Engineering a nanobody against a cohesin domain-containing protein

The target was a cohesin domain-containing protein from a Gemmatimonadota bacterium.

Target sequence: MQRFVLLSLAASLSALTPVMAQSLELRAHQHSSGPVTAGIGDTVQIDVVARLDCLGVSGIDLHLSLPTSAFEVIDHSPEYAGIQPFSKGSLFDNVVTAYNGISDVPEVVAEDRTHFRYAALAGLGDSRVLKGDGLVASFEVVVQGTLNHAEVRIEDTPILETRLVLPDGTTERRFVSLNGIDVSTGLFLTAIEEGSWAQVKGAVD

Starting nanobody, numbered sequentially: EVQLVESGGGLVQAGESLRLSCAASGSIASADLVGWYRQPPGKQREGVAAIFSHGIIDYAESVKGRFAISKANAKNTVYLQMNSLRPEDTAVYYCKVWGEYYRYWGQGTQVTVSS

This is the structural model for those sequences.
């Protein structure tokens, strides 16, 4: 009689084995995981951090976007034509940068957003498998406008697909979790920062 | 929708040369990577040579100095010149084109190098 109930509970618990899942998140360079505030003229460094668990990969194709009115993307390689937003992180430090730039995809319909992309593939050396957790890449933005909750987004849409590339070179894997960040720019004051209130920035300018 | 067709494989003796071609049915000018991969008998597919965006070229260590990759955008074609071939170069050779919207592979062409 009680054995039936206990077997049901045991079967449920044994069926809940942990599933390793790949995640990607944006972090402001400081140790905050919550909302970030920044004034006009401030530079914000944003890290792209991956958790691959035990999954081996040979590359990544990363699509990001941010509100054009709030941010200007900083060129990290001004010696080359165009804008190269990303600096290489340690997780993919031995791979070839296949793309680093502003996205020129004509089907992007959001006129108010800047789209940018980082693609990295393991080189043609002896090892094709990358593992572990860590920094994929970083980029910097300058705050140029006022926007509450300016979202810096990791894109995963039918035309902007953020993917891992597996070692066979043909299989692509989606991330289970993609976590962007919100930045409140210009007109935002936090009580935590100062213990007092000042004129909201951006509104006077 | 881009199809890739490899040609130029065959049976050759060690020390000889082959030139592989990969014809694309559409434009490859905006690709992030065009390249050649190979699958030796009983082994996994491995990279041979690639042209990345901005003209960066990379080779596997085992083929540096012997193989040369090139592309002709006007002809939508990628080439692999293989010189001083060795029995270890025996494999099915695949063309790859990788871009923001597309990741295509060819069907492969057999290269066999006898000693």

All structures and binding effects described here were computed, and none has been tested experimentally.

The predicted verdict on Leu33Asp was reduced binding. Binder Leu33, in CDR1, had only grazed target Leu121, and the variant could not be placed reliably on the target. A charge beside that hydrophobic residue may have been costly. The starting design remained the parent.

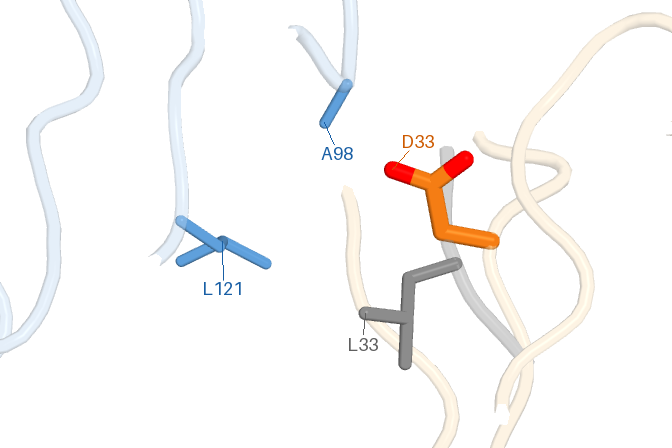
Leu33Asp, laid onto the parent's pose near target Ala98 and Leu121, with the old side chain gray, the new one orange and target residues blue. Only one of the repeated predictions is pictured each time, with dashes for its possible hydrogen bonds; the text follows the consensus of the predictions, so the two can differ.

When Ala50Pro + Asp58Asn + Arg103Phe was introduced, predicted binding weakened. In the parent's CDR2, Ala50 lay against target Leu124 and Asp58 hydrogen-bonded to that residue's backbone. Its CDR3 residue Arg103 formed salt bridges with target Asp61 and Glu172, which phenylalanine cannot do. No dependable pose emerged, and the three effects could not be separated.

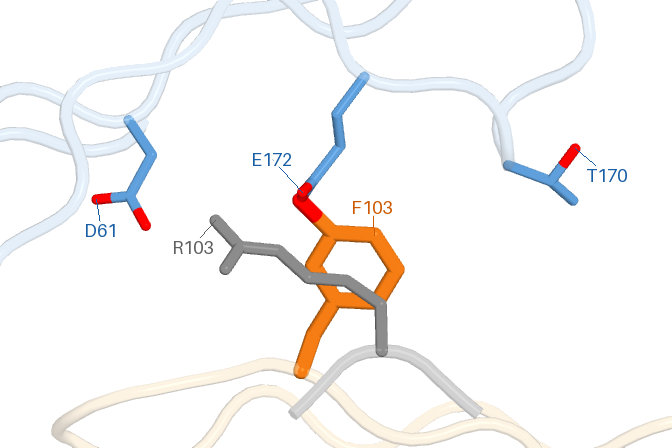
Arg103Phe with target Asp61, Thr170 and Glu172.

The Leu33His + Tyr101Trp + Arg103His variant, set against the parent, was a weaker predicted binder, with an uncertain pose. Binder Tyr101, in CDR3, had rested on target Val105 and Ile159. Histidine at 103, short and mostly neutral, probably could not replace the salt bridges, although either other change might have contributed.

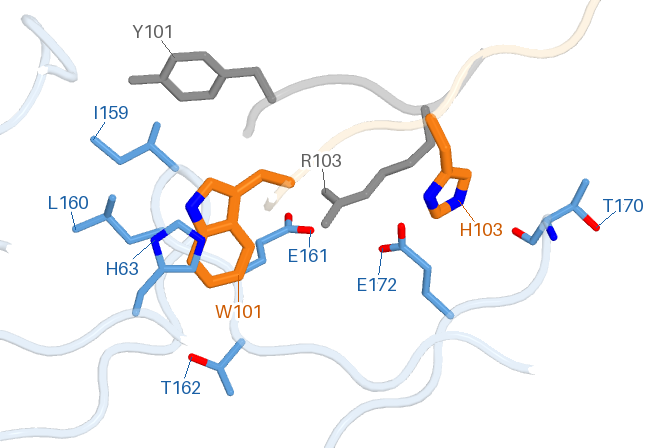
Tyr101Trp and Arg103His, laid onto the parent's pose near target His63, Ile159 and Glu172.

Computationally, the binder carrying Phe52Leu bound less favorably than the parent. Its CDR2 ring had covered target Val96, Ala98 and Leu121. The variant's pose was unresolved, but the smaller leucine plausibly covered this hydrophobic patch less well.

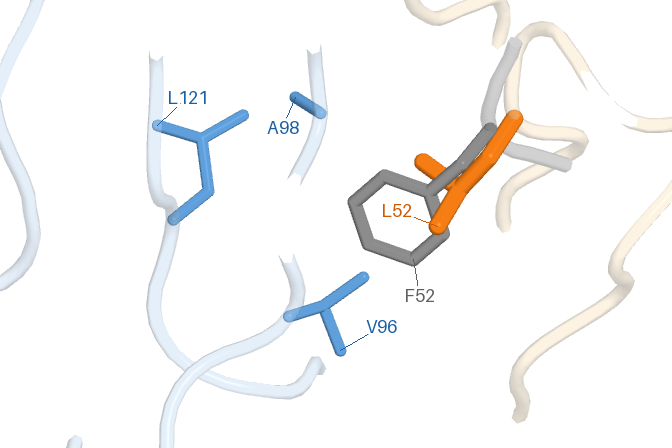
Phe52Leu with target Val96, Ala98 and Leu121.

For His54Met + Ile56Val + Glu100Pro, the predicted verdict was essentially unchanged binding, and the parent was kept. Binder position 54 still lacked a steady contact, while Val56 gained one with target Val96. In CDR3, Glu100 had touched target His63, Val105 and Arg117 and hydrogen-bonded to Ser103, but sat near the like-charged Asp104. Proline kept only the Arg117 contact, and binder Tyr37 left target Leu124. Relief of repulsion may have offset these losses.

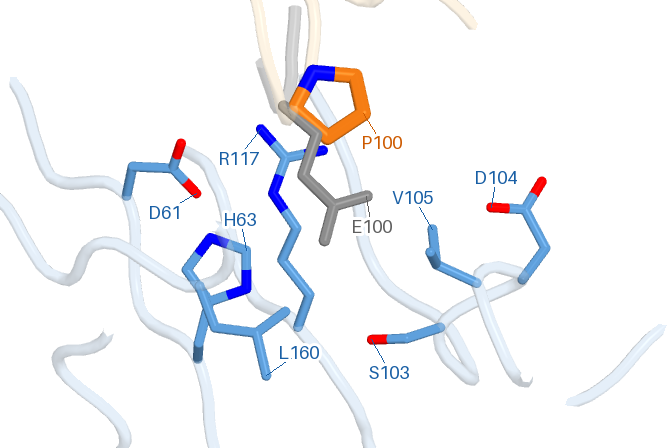
Glu100Pro with target His63, Ser103, Asp104, Val105 and Arg117.

With Ser53Gly introduced, predicted binding stayed about the same. Glycine lost the CDR2 serine's hydrogen bond to the backbone of target Ala98, suggesting that this bond contributed little. The parent was retained.

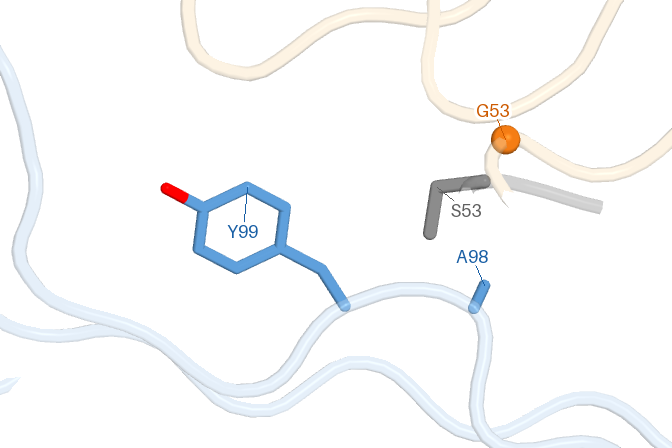
Ser53Gly with target Ala98 and Tyr99.

The Arg103Lys variant was a weaker modeled binder than the parent and had no reliable pose. Since the charge was preserved, shape probably mattered: arginine's broad guanidinium group could bridge target Asp61 and Glu172 in a way that lysine's single amino group might not.

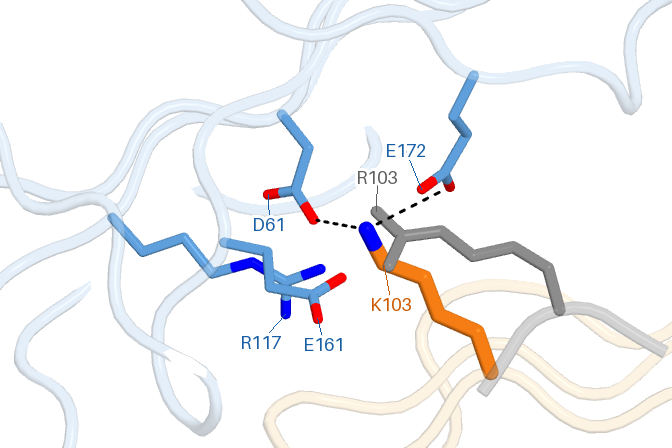
Arg103Lys with target Asp61, Arg117 and Glu172.

Computationally, the binder carrying Phe52Arg + Tyr59Phe + Glu100Met bound more favorably and became the parent. Binder Arg52 traded hydrophobic packing for a hydrogen bond to the backbone of target Thr97, while position 59 still only brushed target Leu124. Binder Met100 lost the bond to target Ser103 but kept the His63, Val105 and Arg117 contacts without placing a negative charge beside Asp104, a plausible advantage. Elsewhere, binder Asp32 and Leu33 reached target Ala98, while Asp58 lost its backbone bond.

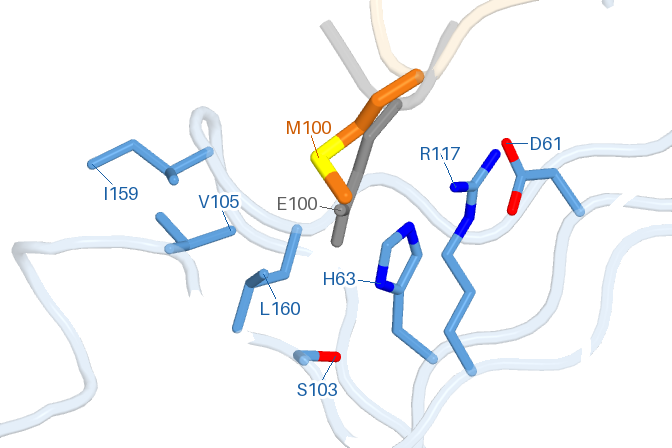
Glu100Met with target His63, Ser103, Val105 and Arg117.

The predicted verdict on Arg52Phe was improved binding, making this variant the parent. The pose shifted, and the restored ring lay on target Val96 and Leu121. Binder Asp58 regained its bond to the target Leu124 backbone, and Trp98, in CDR3, contacted target Asp61 and hydrogen-bonded to Glu172. The previous gain therefore appeared to have come from Tyr59Phe, Glu100Met or both, despite the arginine.

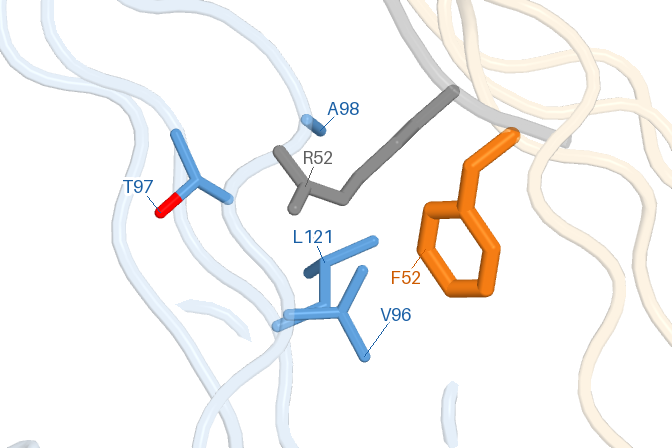
Arg52Phe with target Val96, Thr97, Ala98 and Leu121.

When Leu33Pro + Ala50Tyr + Tyr101Gln was introduced, predicted binding weakened sharply and no credible pose remained. Proline could have distorted CDR1, and tyrosine could have crowded the space beside target Leu124 that alanine had occupied. Binder Tyr101 had also been hydrogen-bonding to target Glu107. No single cause could be assigned.

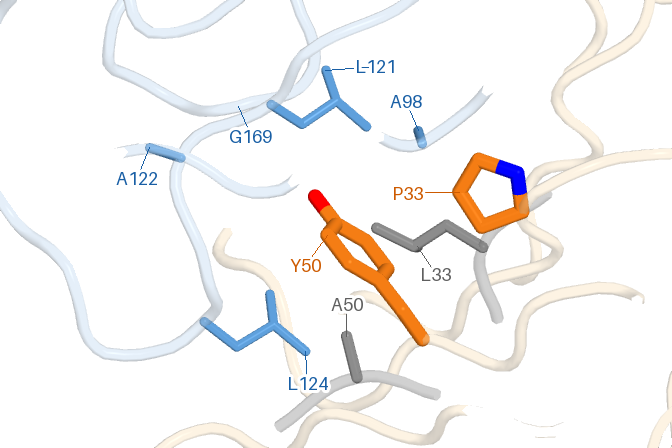
Ala50Tyr and Leu33Pro with target Ala98, Leu121 and Leu124.

The Ser53Arg + Asp58Ser + Phe59Leu variant was about the parent's equal in predicted binding and was not carried forward. Binder Arg53 exchanged the bond to target Ala98 for packing on Tyr99. Binder Ser58 lost packing on target Gly123 and Leu124 but preserved the Leu124 backbone bond, which apparently required no charge. Binder Leu59 lacked the parent's backbone bond to target Gly125.

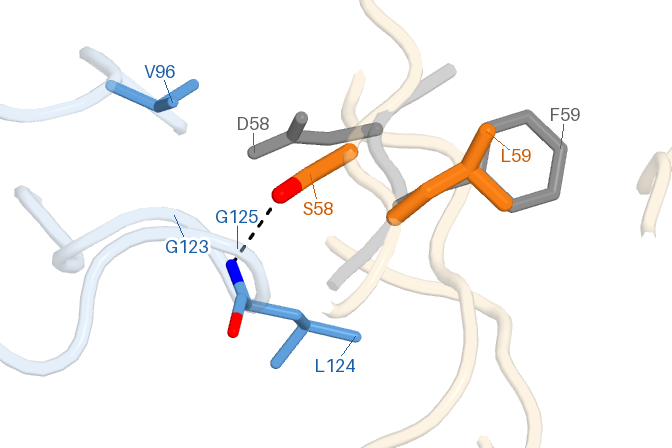
Asp58Ser and Phe59Leu with target Gly123, Leu124 and Gly125.

Computationally, the binder carrying His54Asn + Asp58Glu + Tyr101Arg bound far more favorably and became the parent. Binder Asn54 bonded to the target Thr97 backbone, where histidine had made no steady contact. Binder Glu58, one carbon longer than aspartate, stayed against target Leu124, moved its backbone bond to Gly123 and formed a salt bridge with Arg128. Binder Arg101 turned a hydrogen bond to target Glu107 into a salt bridge and also bonded to the Asp104 backbone. Binder Leu33 and Tyr37 now engaged target Gly123, although Ser53 lost its bond. Better charge pairing probably helped, but the credit belonged to the set.

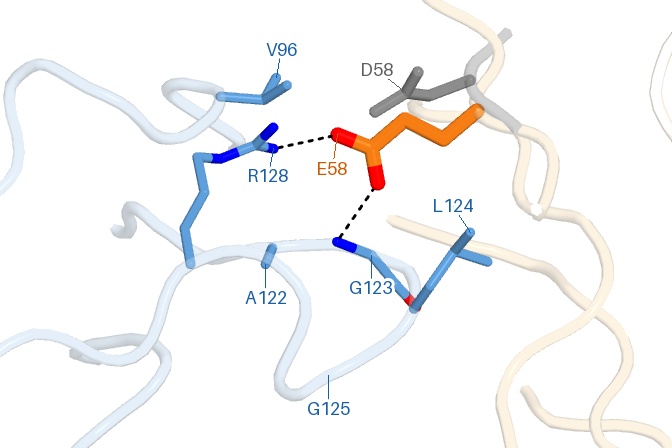
Asp58Glu with target Gly123, Leu124 and Arg128.

For Ala50Ser + Phe59Leu + Trp98Met, the predicted verdict was greatly reduced binding. Binder positions 50 and 59 kept their contacts. Binder Trp98, however, had spanned target Asp61, Ala119 and Leu121 and hydrogen-bonded to Glu172, whereas methionine reached only Leu121. Binder Asn54 and Arg101 also lost their backbone bonds. Removal of the indole ring was the likeliest cause, though it was not tested alone.

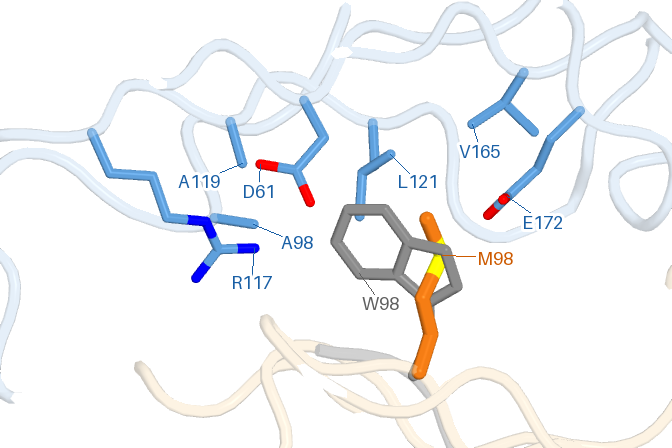
Trp98Met with target Asp61, Ala119, Leu121 and Glu172.

With Leu33Ser + Lys96Gln + Trp98Tyr introduced, predicted binding fell steeply and the pose could not be established. The parent's Leu33 had touched target Gly123, and its Lys96, in CDR3, had bonded to the target Gly169 backbone. Tyrosine may have been unable to reproduce tryptophan's packing and bonding together, but all three changes were suspect.

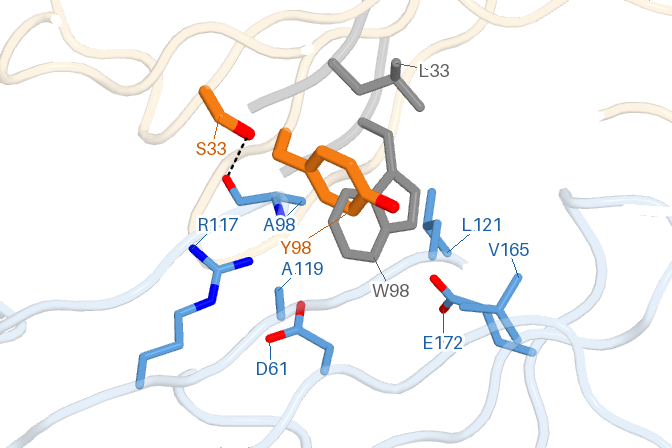
Trp98Tyr and Leu33Ser with target Asp61, Ala119, Leu121 and Glu172.

The Asn54Asp + Glu58Asp + Met100Gly variant was a much weaker predicted binder than the parent, with no trustworthy pose. Aspartate at binder position 54 lacked asparagine's side-chain hydrogen bond donor, and at 58 it might have fallen short of target Arg128. Glycine left no side chain to lie against target His63 and Arg117. Any of these could have mattered.

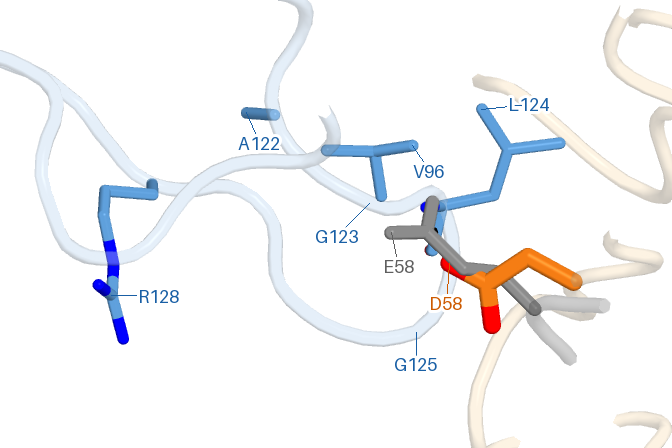
Glu58Asp with target Gly123, Leu124 and Arg128.

Computationally, the binder carrying Glu58Val bound less favorably than the parent. Valine still touched target Leu124 but could form neither the Gly123 backbone bond nor the Arg128 salt bridge. Binder Leu33 and Tyr37 also lost their Gly123 contacts, while Ser53 recovered its bond to target Ala98. This single change suggested that glutamate's polar contacts helped hold the target loop.

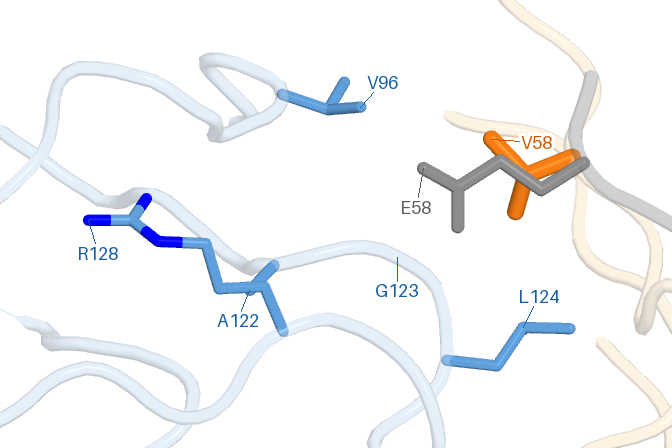
Glu58Val with target Gly123, Leu124 and Arg128.

The best design overall therefore carried His54Asn + Asp58Glu + Tyr59Phe + Glu100Met + Tyr101Arg. It had a confidently modeled interface and was predicted to bind far better than the starting nanobody.

Final sequence: EVQLVESGGGLVQAGESLRLSCAASGSIASADLVGWYRQPPGKQREGVAAIFSNGIIEFAESVKGRFAISKANAKNTVYLQMNSLRPEDTAVYYCKVWGMRYRYWGQGTQVTVSS

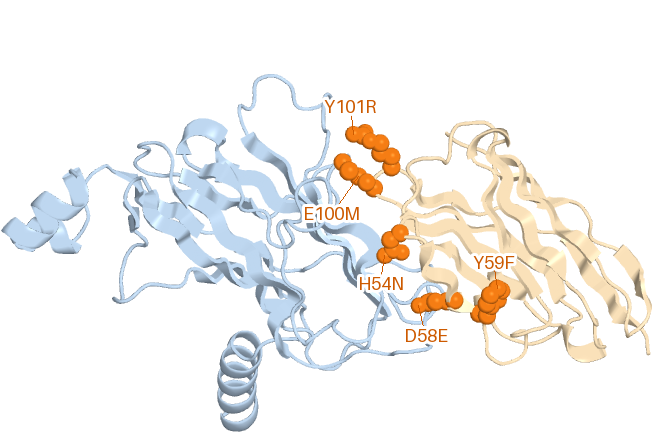
The final complex, with the target pale blue, the binder pale orange and side chains that differ from the start as orange spheres.

The predictions favored large aromatic side chains on the target's hydrophobic strand surface: binder Phe52 over Val96, Ala98 and Leu121, and binder Trp98 over Ala119 and Leu121. Around them, they favored complementary charges, with binder Arg103 facing target Asp61 and Glu172, Arg101 facing Glu107, and Glu58 facing Arg128. The salt bridge from binder Asp32 to target Arg117 was also retained, though that position was never varied. As parts of combined changes, an uncharged methionine at binder position 100 and a hydrogen-bonding asparagine at 54 were favored, while position 53 appeared tolerant.

The predictions argued against leucine or arginine at binder position 52, lysine at 103, valine at 58 and aspartate at 33. Less certainly, because the changes came in groups, they also argued against replacing Trp98 or Ala50, or cutting Met100 back to glycine.